The target is acyl carrier protein, and the binder is a nanobody (VHH).

Target sequence: MIDRIRTLLSGHPMIPLDFSALSDDANLYDAGLTSFASVQMMLALEEEFDIEFPEAMLTRRTFASLANIADAVTQITRKAA

Starting nanobody sequence, the first parent sequence: QVQLQESGGGLVQPGGSLRLSCAASGSISSNDVIGWYRQAPGKQREPVAISLSRSILLYAEPVKGRFTISRDNAQNKVYLQMNSLKPEDTAVYYCWLELRRTHAGSWGQGTQVTVSS

The two are predicted to dock like this:
């Protein structure tokens, strides 16, 4: 899961982070992720996994690390299944 | 495909106000993502304001307290109210819409805003 997300986000032209240099638990906002870029990240994840993040999950904590993102995507996909 | 057309740009003095409108050719739902970007001469296009939902609004730091994004889903319109305009706000402003259910994104053609005495 995390490796798929890392690959997806590393190719995104509107998310200016080097995800290959970041650990799974690295805080993405500390690494330079802006609130605007986090919206682009959310939309990329929704398209890739064919999901919709619930509004309750649209928080800084949800997108704070690749591990947190993977946990959120996993929860949403398990409920859709 | 949703088509977007901006209007309301023009020449305004510093301290003035403008209201940008963006007309969408299709329906906008409450969960769709809408925004305004701008591009000044010689600069990259940058986000100005994004409405993730009616209750989650993001603004670029230079425009906080001066600009307000809003939407009228009944009329399929998006607005940017720009107050206390400064010369550094001079740019082409682009409307942006992402339909979350279909993952379809659209950009308008842009409207020029010029803030000059």
């Amino acid at each position: 899961m995390i490796d798929r997300i890392r690959t997806l986000l590393s190719g995104h032209p509107m998310i200016p982070l080097d995800f290959s240099a970041l650990s799974d638990d690295a805080n993405l906002y500390d690494a330079g992720l802006t609130s605007f870029a986090s919206v682009q990240m959310m939309l990329a994840l929704e398209e890739e996994f064919d999901i919709e993040f619930p509004e309750a999950m649209l928080t800084r904590r949800t997108f704070a690390s690749l591990a947190n993102i993977a946990d959120a995507v996993t929860q949403i996909t398990r409920k859709a299944a | 495909q949703v088509q977007l057309q901006e209007s309301g740009g023009g020449l305004v003095q510093p301290g003035g106000s403008l209201r940008l409108s963006c007309a969408a050719s299709g329906s906008i739902s409450s969960n769709d993502v809408i925004g305004w970007y701008r591009q000044a001469p010689g600069k990259q296009r940058e986000p100005v304001a994004i409405s993730l939902s009616r209750s989650i609004l993001l603004y670029a730091e230079p425009v906080k307290g001066r600009f307000t994004i809003s939407r009228d889903n009944a009329q399929n319109k998006v607005y940017l109210q720009m107050n206390s305009l400064k010369p550094e706000d001079t740019a082409v402003y682009y409307c942006w819409l992402e339909l979350r259910r279909t993952h379809a994104g659209s950009w308008g053609q842009g409207t020029q805003v010029t803030v000059s005495s």

Structures and outcomes alike are computed, not measured: each effect was judged by comparing how a structure prediction model scored the interfaces before and after a change.

Trial 1 made one swap, R100Y, in the binder's CDR3. In the parent sequence, R100 formed a salt bridge with the target's helix residue E46, hydrogen-bonded to the backbone of the target's F53, and lay against its M42 and E52. The swap underperformed in silico by a wide margin, so R100 stayed. The model could not place Y100 with any confidence, so no new contacts can be read. A likely reason is that Y, aromatic and uncharged, could not replace the salt bridge and the contacts that went with it.

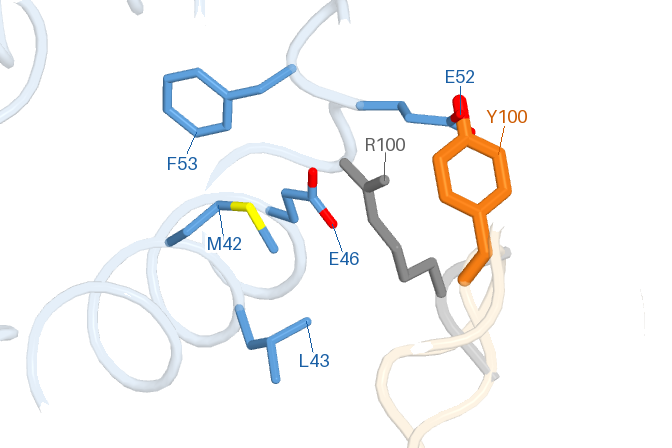
R100Y, with the old side chain in gray, the new one in orange and the target's M42, L43, E46, E52 and F53 in blue, the variant laid onto the earlier design's pose. In every panel, a dashed line is a polar contact in that particular model; the text counts only contacts that most of the models share.

Trial 2 turned to CDR2 with S55L. S55 sat at the edge of the interface, making only marginal contact with the target's helix residue E55. The swap scored about level with the parent sequence, and S55 was kept. L55 touched the target's E55 just as lightly, while its neighbor on the binder, I56, lost its contact with that same residue. A nonpolar L has little to offer a charged E, which may be why the extra bulk brought no predicted gain.

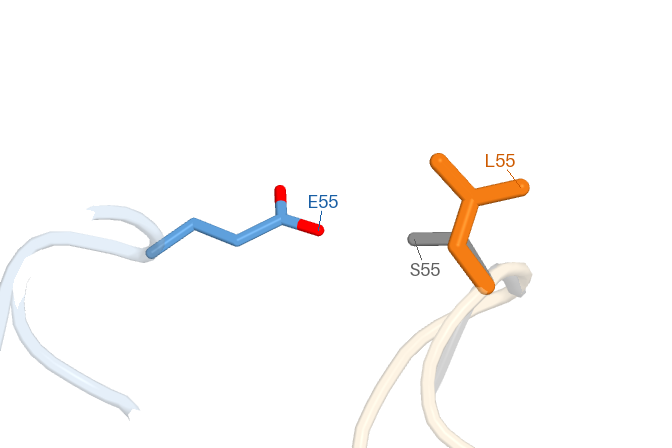
S55L in CDR2, beside the target's E55.

Trial 3 combined three neighboring CDR2 swaps: L52V + S53T + R54P. L52 had rested against the target's M42 and L58, S53 had hydrogen-bonded to the target's E55, and R54 had no steady contact. Together they outperformed the parent sequence in silico, and all three were carried forward. V52 now lay against the target's V39 and M42 but no longer reached L58. T53 kept the hydrogen bond to E55 and also packed against it, probably helped by the methyl group that T has and S lacks. P54 still touched nothing steadily. The trial cannot say which swap mattered most.

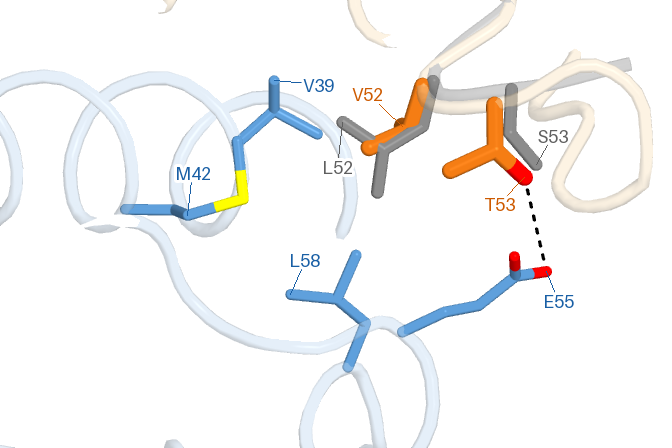
L52V and S53T in CDR2, with the target's V39, M42, E55 and L58.

Trial 4 paired S55N in CDR2 with R100N in CDR3. In the new parent sequence, S55 hydrogen-bonded to the target's E55. R100 held its salt bridge with E46, its hydrogen bond to the backbone of F53 and its packing against E52. The modelled interface deteriorated badly, and neither swap was kept. N55 only grazed the target's E55, N100 had no steady contact at all, and the binder's H103 lost its packing against E46. N is shorter than R and uncharged, so the loss of R100's whole set of contacts is a plausible cause, though the pairing leaves the share of each swap open.

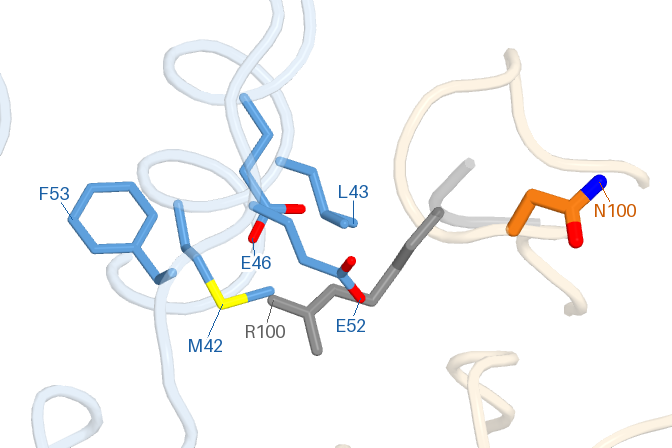
R100N in CDR3, with the target's M42, L43, E46, E52 and F53.

Trial 5 tested E98V in CDR3. E98 lay against the target's L43, a nonpolar helix residue. The modelled interface improved, and V98 joined the parent sequence. V98 packed against the same L43, while the binder's W96 gained contact with the target's Q40, and H103 gained a hydrogen bond to the backbone of E46. The simplest inference is that a nonpolar V suits L43 better than a charged E does.

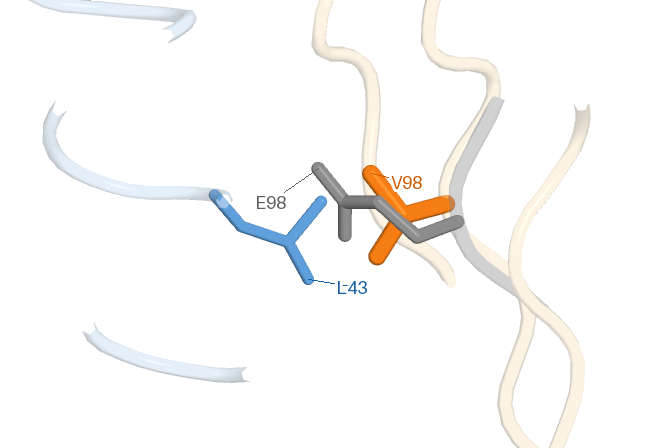
E98V in CDR3, against the target's L43.

Trial 6 made the swap R101S, next door to R100 in CDR3. Unlike its neighbor, R101 had no steady contact with the target. The result was about even with the parent sequence, and R101 was retained. S101 made no steady contact either, which fits the lack of any clear effect: here, losing a positive charge cost nothing noticeable in the prediction.

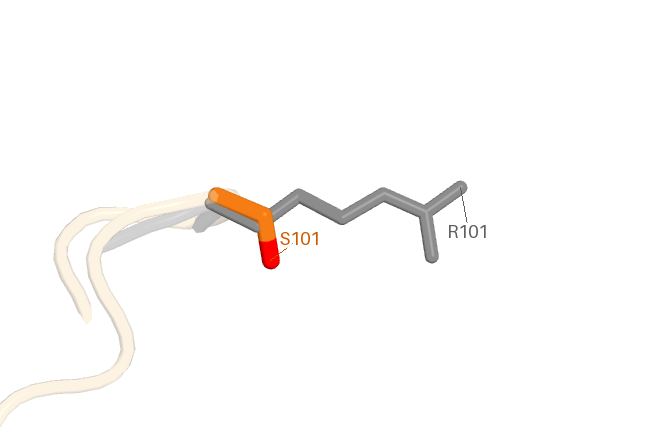
R101S in CDR3, with no target residue close enough to be drawn.

Trial 7 joined two CDR2 swaps, I56F + Y59H. I56 rested against the target's E55 and L58, while Y59 had only a glancing contact with F36. The pair underperformed the parent sequence in silico, and both swaps were dropped. F56 still packed against L58 but lost E55, and H59 touched F36 as faintly as Y59 had. The larger, aromatic F may have fitted this spot less well than I, but the two swaps were not tested apart.

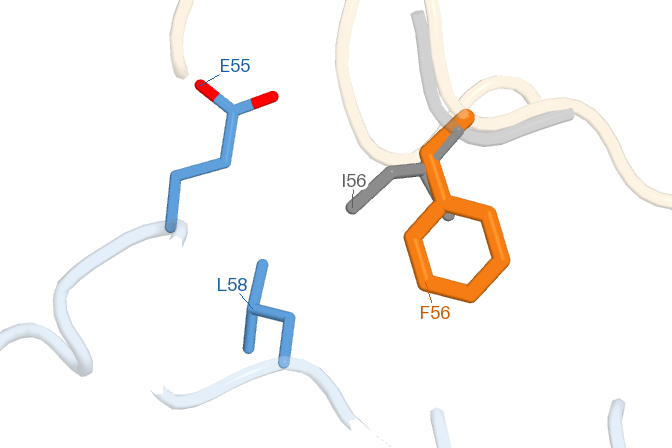
I56F in CDR2, with the target's E55 and L58.

Trial 8 tried S55A, a swap that removes the hydroxyl group with which S55 hydrogen-bonded to the target's E55. The prediction hardly moved, and the parent sequence stood. A55 made only slight contact with E55. The hydrogen bond was gone, yet the score barely registered it, which suggests that this bond adds little to the modelled interface.

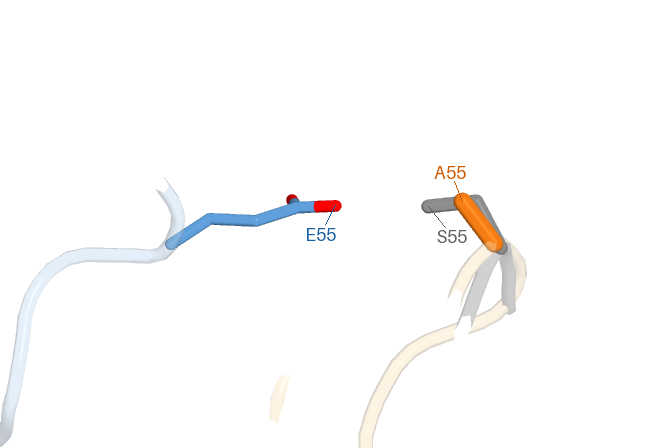
S55A in CDR2, beside the target's E55.

Trial 9 combined V52L in CDR2 with H103N in CDR3. V52 lay against the target's V39 and M42. H103 packed against E46 and E47 and hydrogen-bonded to D50 and to the backbone of E46. The modelled interface deteriorated, so V52 and H103 stayed. L52 kept its contacts and added L58, whereas N103 was left with E47 alone. The smaller N giving up most of H103's contacts is the likelier explanation, but the trial does not isolate it.

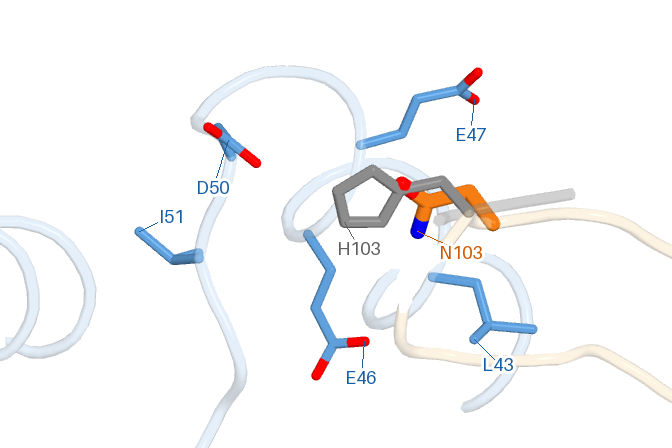
H103N in CDR3, with the target's L43, E46, E47, D50 and I51.

Trial 10 paired I34V in CDR1 with S55G in CDR2. I34 had no steady contact with the target, and S55 hydrogen-bonded to E55. The outcome was close to a tie, and the parent sequence was unchanged. V34 likewise touched nothing steadily. G55, with no side chain, lost its contact altogether, and the binder's I56 no longer packed against E55. That these losses did not show in the score again suggests that contact with E55 from position 55 counts for little.

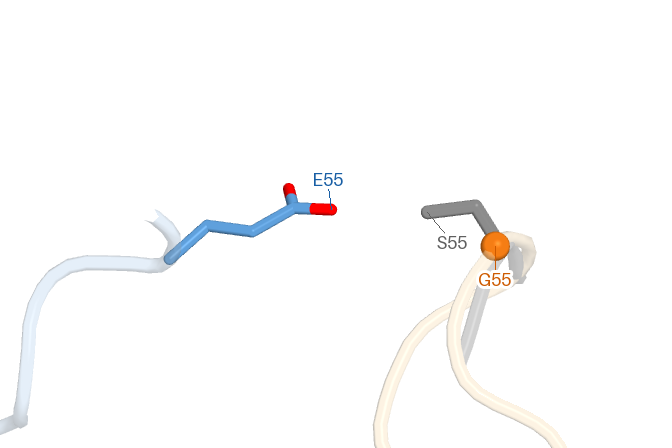
S55G in CDR2, beside the target's E55.

Trial 11 made the swap S55Q, putting a longer polar side chain where S55 hydrogen-bonded to the target's E55. It performed on a par with the parent sequence, and S55 remained. Q55 only brushed against E55 and made no hydrogen bond. Extra length and polarity did not turn into firmer contact in the model.

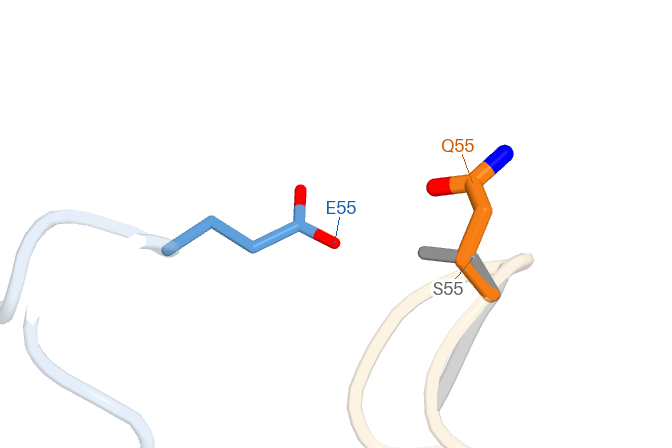
S55Q in CDR2, beside the target's E55.

Trial 12 brought together L58I in CDR2 and V98L + R100V in CDR3. L58 rested against the target's S35 and F36, V98 against L43, and R100 made its salt bridge with E46, its hydrogen bond to the backbone of F53 and its contact with E52. The trio underperformed in silico by a wide margin, and none was kept. The model offered no reliable placement for the three new side chains, so their contacts are unknown. V100 is nonpolar and could not make R100's salt bridge, which may be a large part of the loss, but the trial alone cannot prove it.

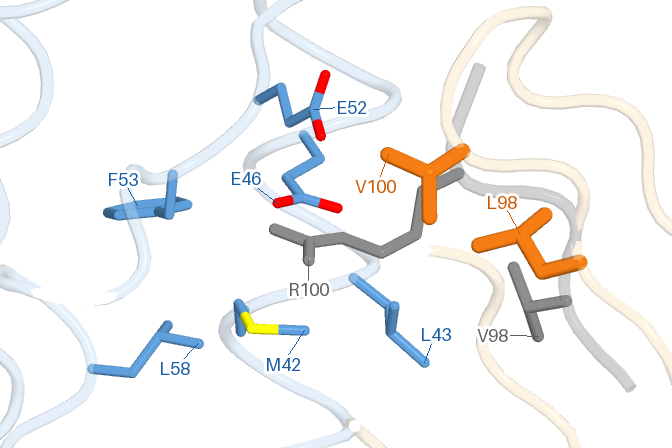
V98L and R100V in CDR3, with the target's M42, L43, E46, E52, F53 and L58.

Trial 13 tested R100Q by itself. R100 had the same salt bridge, hydrogen bond and packing as before. This time the prediction was about equal to that for the parent sequence, and R100 stayed. Q100 gave up the salt bridge with E46 but hydrogen-bonded to the backbone of the target's I51 and still packed against E52, while the binder's N31 also came to rest against E52. So losing the charge need not be costly in the model; a long polar side chain that keeps some contacts may make up for it.

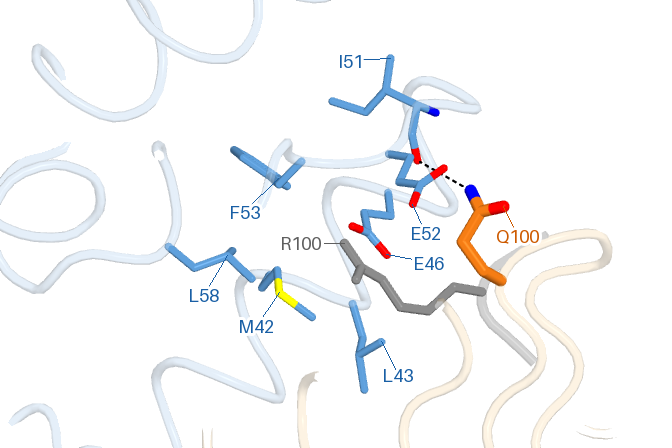
R100Q in CDR3, with the target's M42, L43, E46, I51, E52, F53 and L58.

Trial 14 combined N31H in CDR1 with I50D in CDR2. N31 hydrogen-bonded to the target's E52, and I50 lay against its F36. The modelled interface deteriorated, and both swaps were set aside. H31 retained only a faint contact with E52. D50 still sat against F36, but a charged side chain is a poor match for an aromatic one. Either change could have contributed.

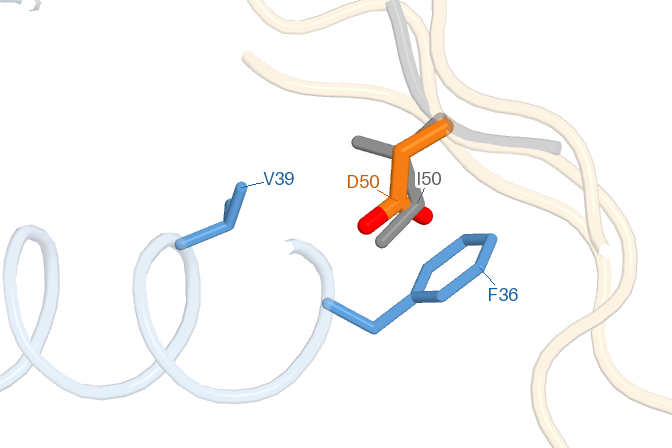
I50D in CDR2, with the target's F36 and V39.

Trial 15 tested L58I alone. L58 packed against the target's S35 and F36. The result was nearly indistinguishable from the parent sequence, which was kept. I58 rested against the same two residues, as might be expected when one nonpolar side chain replaces another of the same size.

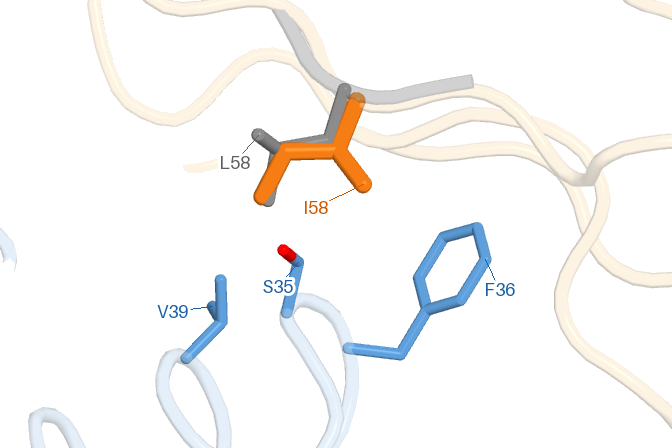
L58I in CDR2, with the target's S35, F36 and V39.

Trial 16 joined three CDR2 swaps, V52L + L58E + Y59I. V52 contacted the target's V39 and M42, L58 contacted S35 and F36, and Y59 only skimmed F36. The group underperformed the parent sequence in silico, and all three were rejected. L52 again added L58 of the target to its contacts, E58 stayed against S35 and F36, and I59 touched F36 no more firmly than Y59. A charged E against the aromatic F36 is one plausible cause, though not an isolated one.

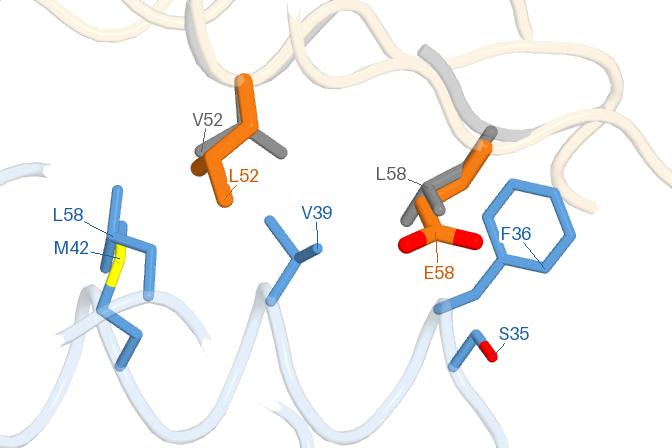
V52L and L58E in CDR2, with the target's S35, F36, V39, M42 and L58.

Trial 17 combined S55R + Y59I in CDR2 with H103N in CDR3. S55 hydrogen-bonded to the target's E55, Y59 grazed F36, and H103 contacted E46, E47 and D50. The modelled interface deteriorated, and the parent sequence held. R55 did form a salt bridge with E55, and the binder's R100 gained contact with M42, but N103 again kept only E47. The contacts lost at position 103 may have outweighed the new salt bridge.

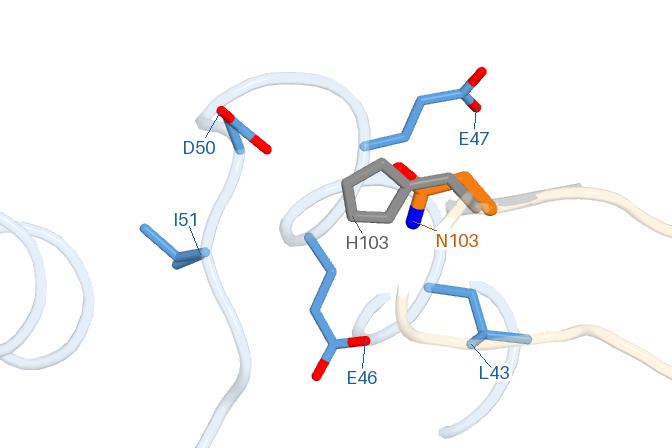
H103N in CDR3, with the target's L43, E46, E47, D50 and I51.

Trial 18 paired L99Q with T102I, both in CDR3. Neither L99 nor T102 had any steady contact with the target. The pair outperformed the parent sequence in silico, and both swaps were adopted. Q99 and I102 made no steady contact either, but the binder's R100, which lies between them, gained packing against the target's M42. An indirect effect on the loop is possible; the contacts do not settle the matter.

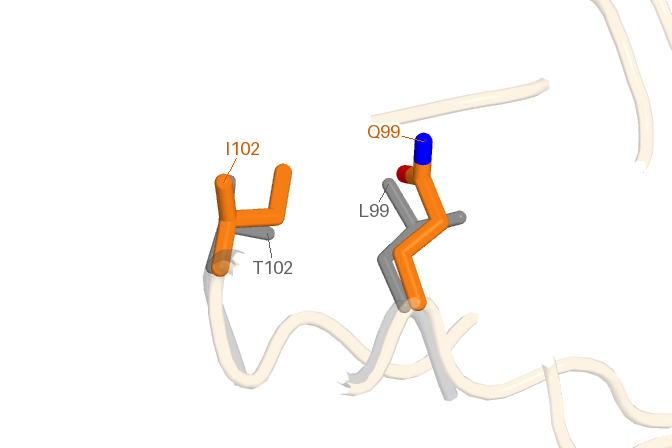
L99Q and T102I in CDR3, with no target residue close enough to be drawn.

The overall best design therefore carries L52V, S53T, R54P, E98V, L99Q and T102I, and it is predicted to be far better than the starting design.

Final nanobody sequence: QVQLQESGGGLVQPGGSLRLSCAASGSISSNDVIGWYRQAPGKQREPVAISVTPSILLYAEPVKGRFTISRDNAQNKVYLQMNSLKPEDTAVYYCWLVQRRIHAGSWGQGTQVTVSS

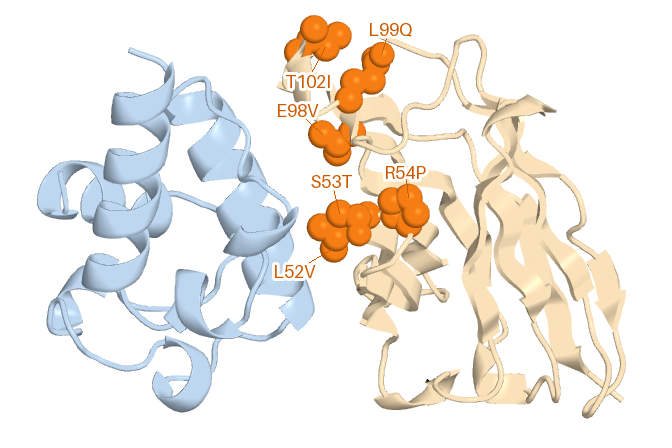
The whole final complex, with the target in pale blue, the binder in pale orange, and the side chains that differ from the start as orange spheres.

What the predictions favor for this target is a nonpolar center flanked by polar and positively charged contacts to its acidic residues. At binder positions 50, 52, 56, 58 and 98, nonpolar side chains face the target's F36, V39, M42, L43 and L58. L and I were interchangeable at 58, and V beat E at 98. D at 50 and E at 58 appeared only in trials that scored worse, alongside other swaps, so avoiding acids there is sensible but not proven. V at 52 came in with a winning group, and L there appeared only in losing ones.

Position 100 needs a side chain that can hold on to the target's E52 and its neighbors. R did so, and Q did about as well, while Y scored far worse, as did the groups containing N or V. At 103, H is the safer choice, since both trials with N lost contacts and scored worse, though never with N alone. T at 53 is favored as part of its group.

Position 55 is forgiving: L, A and Q alone changed little. A lost hydrogen bond there was cheap, and even a new salt bridge did not rescue a losing group. Finally, residues without contacts can still matter, as positions 99 and 102 suggest, so they deserve testing even when the model cannot explain the result.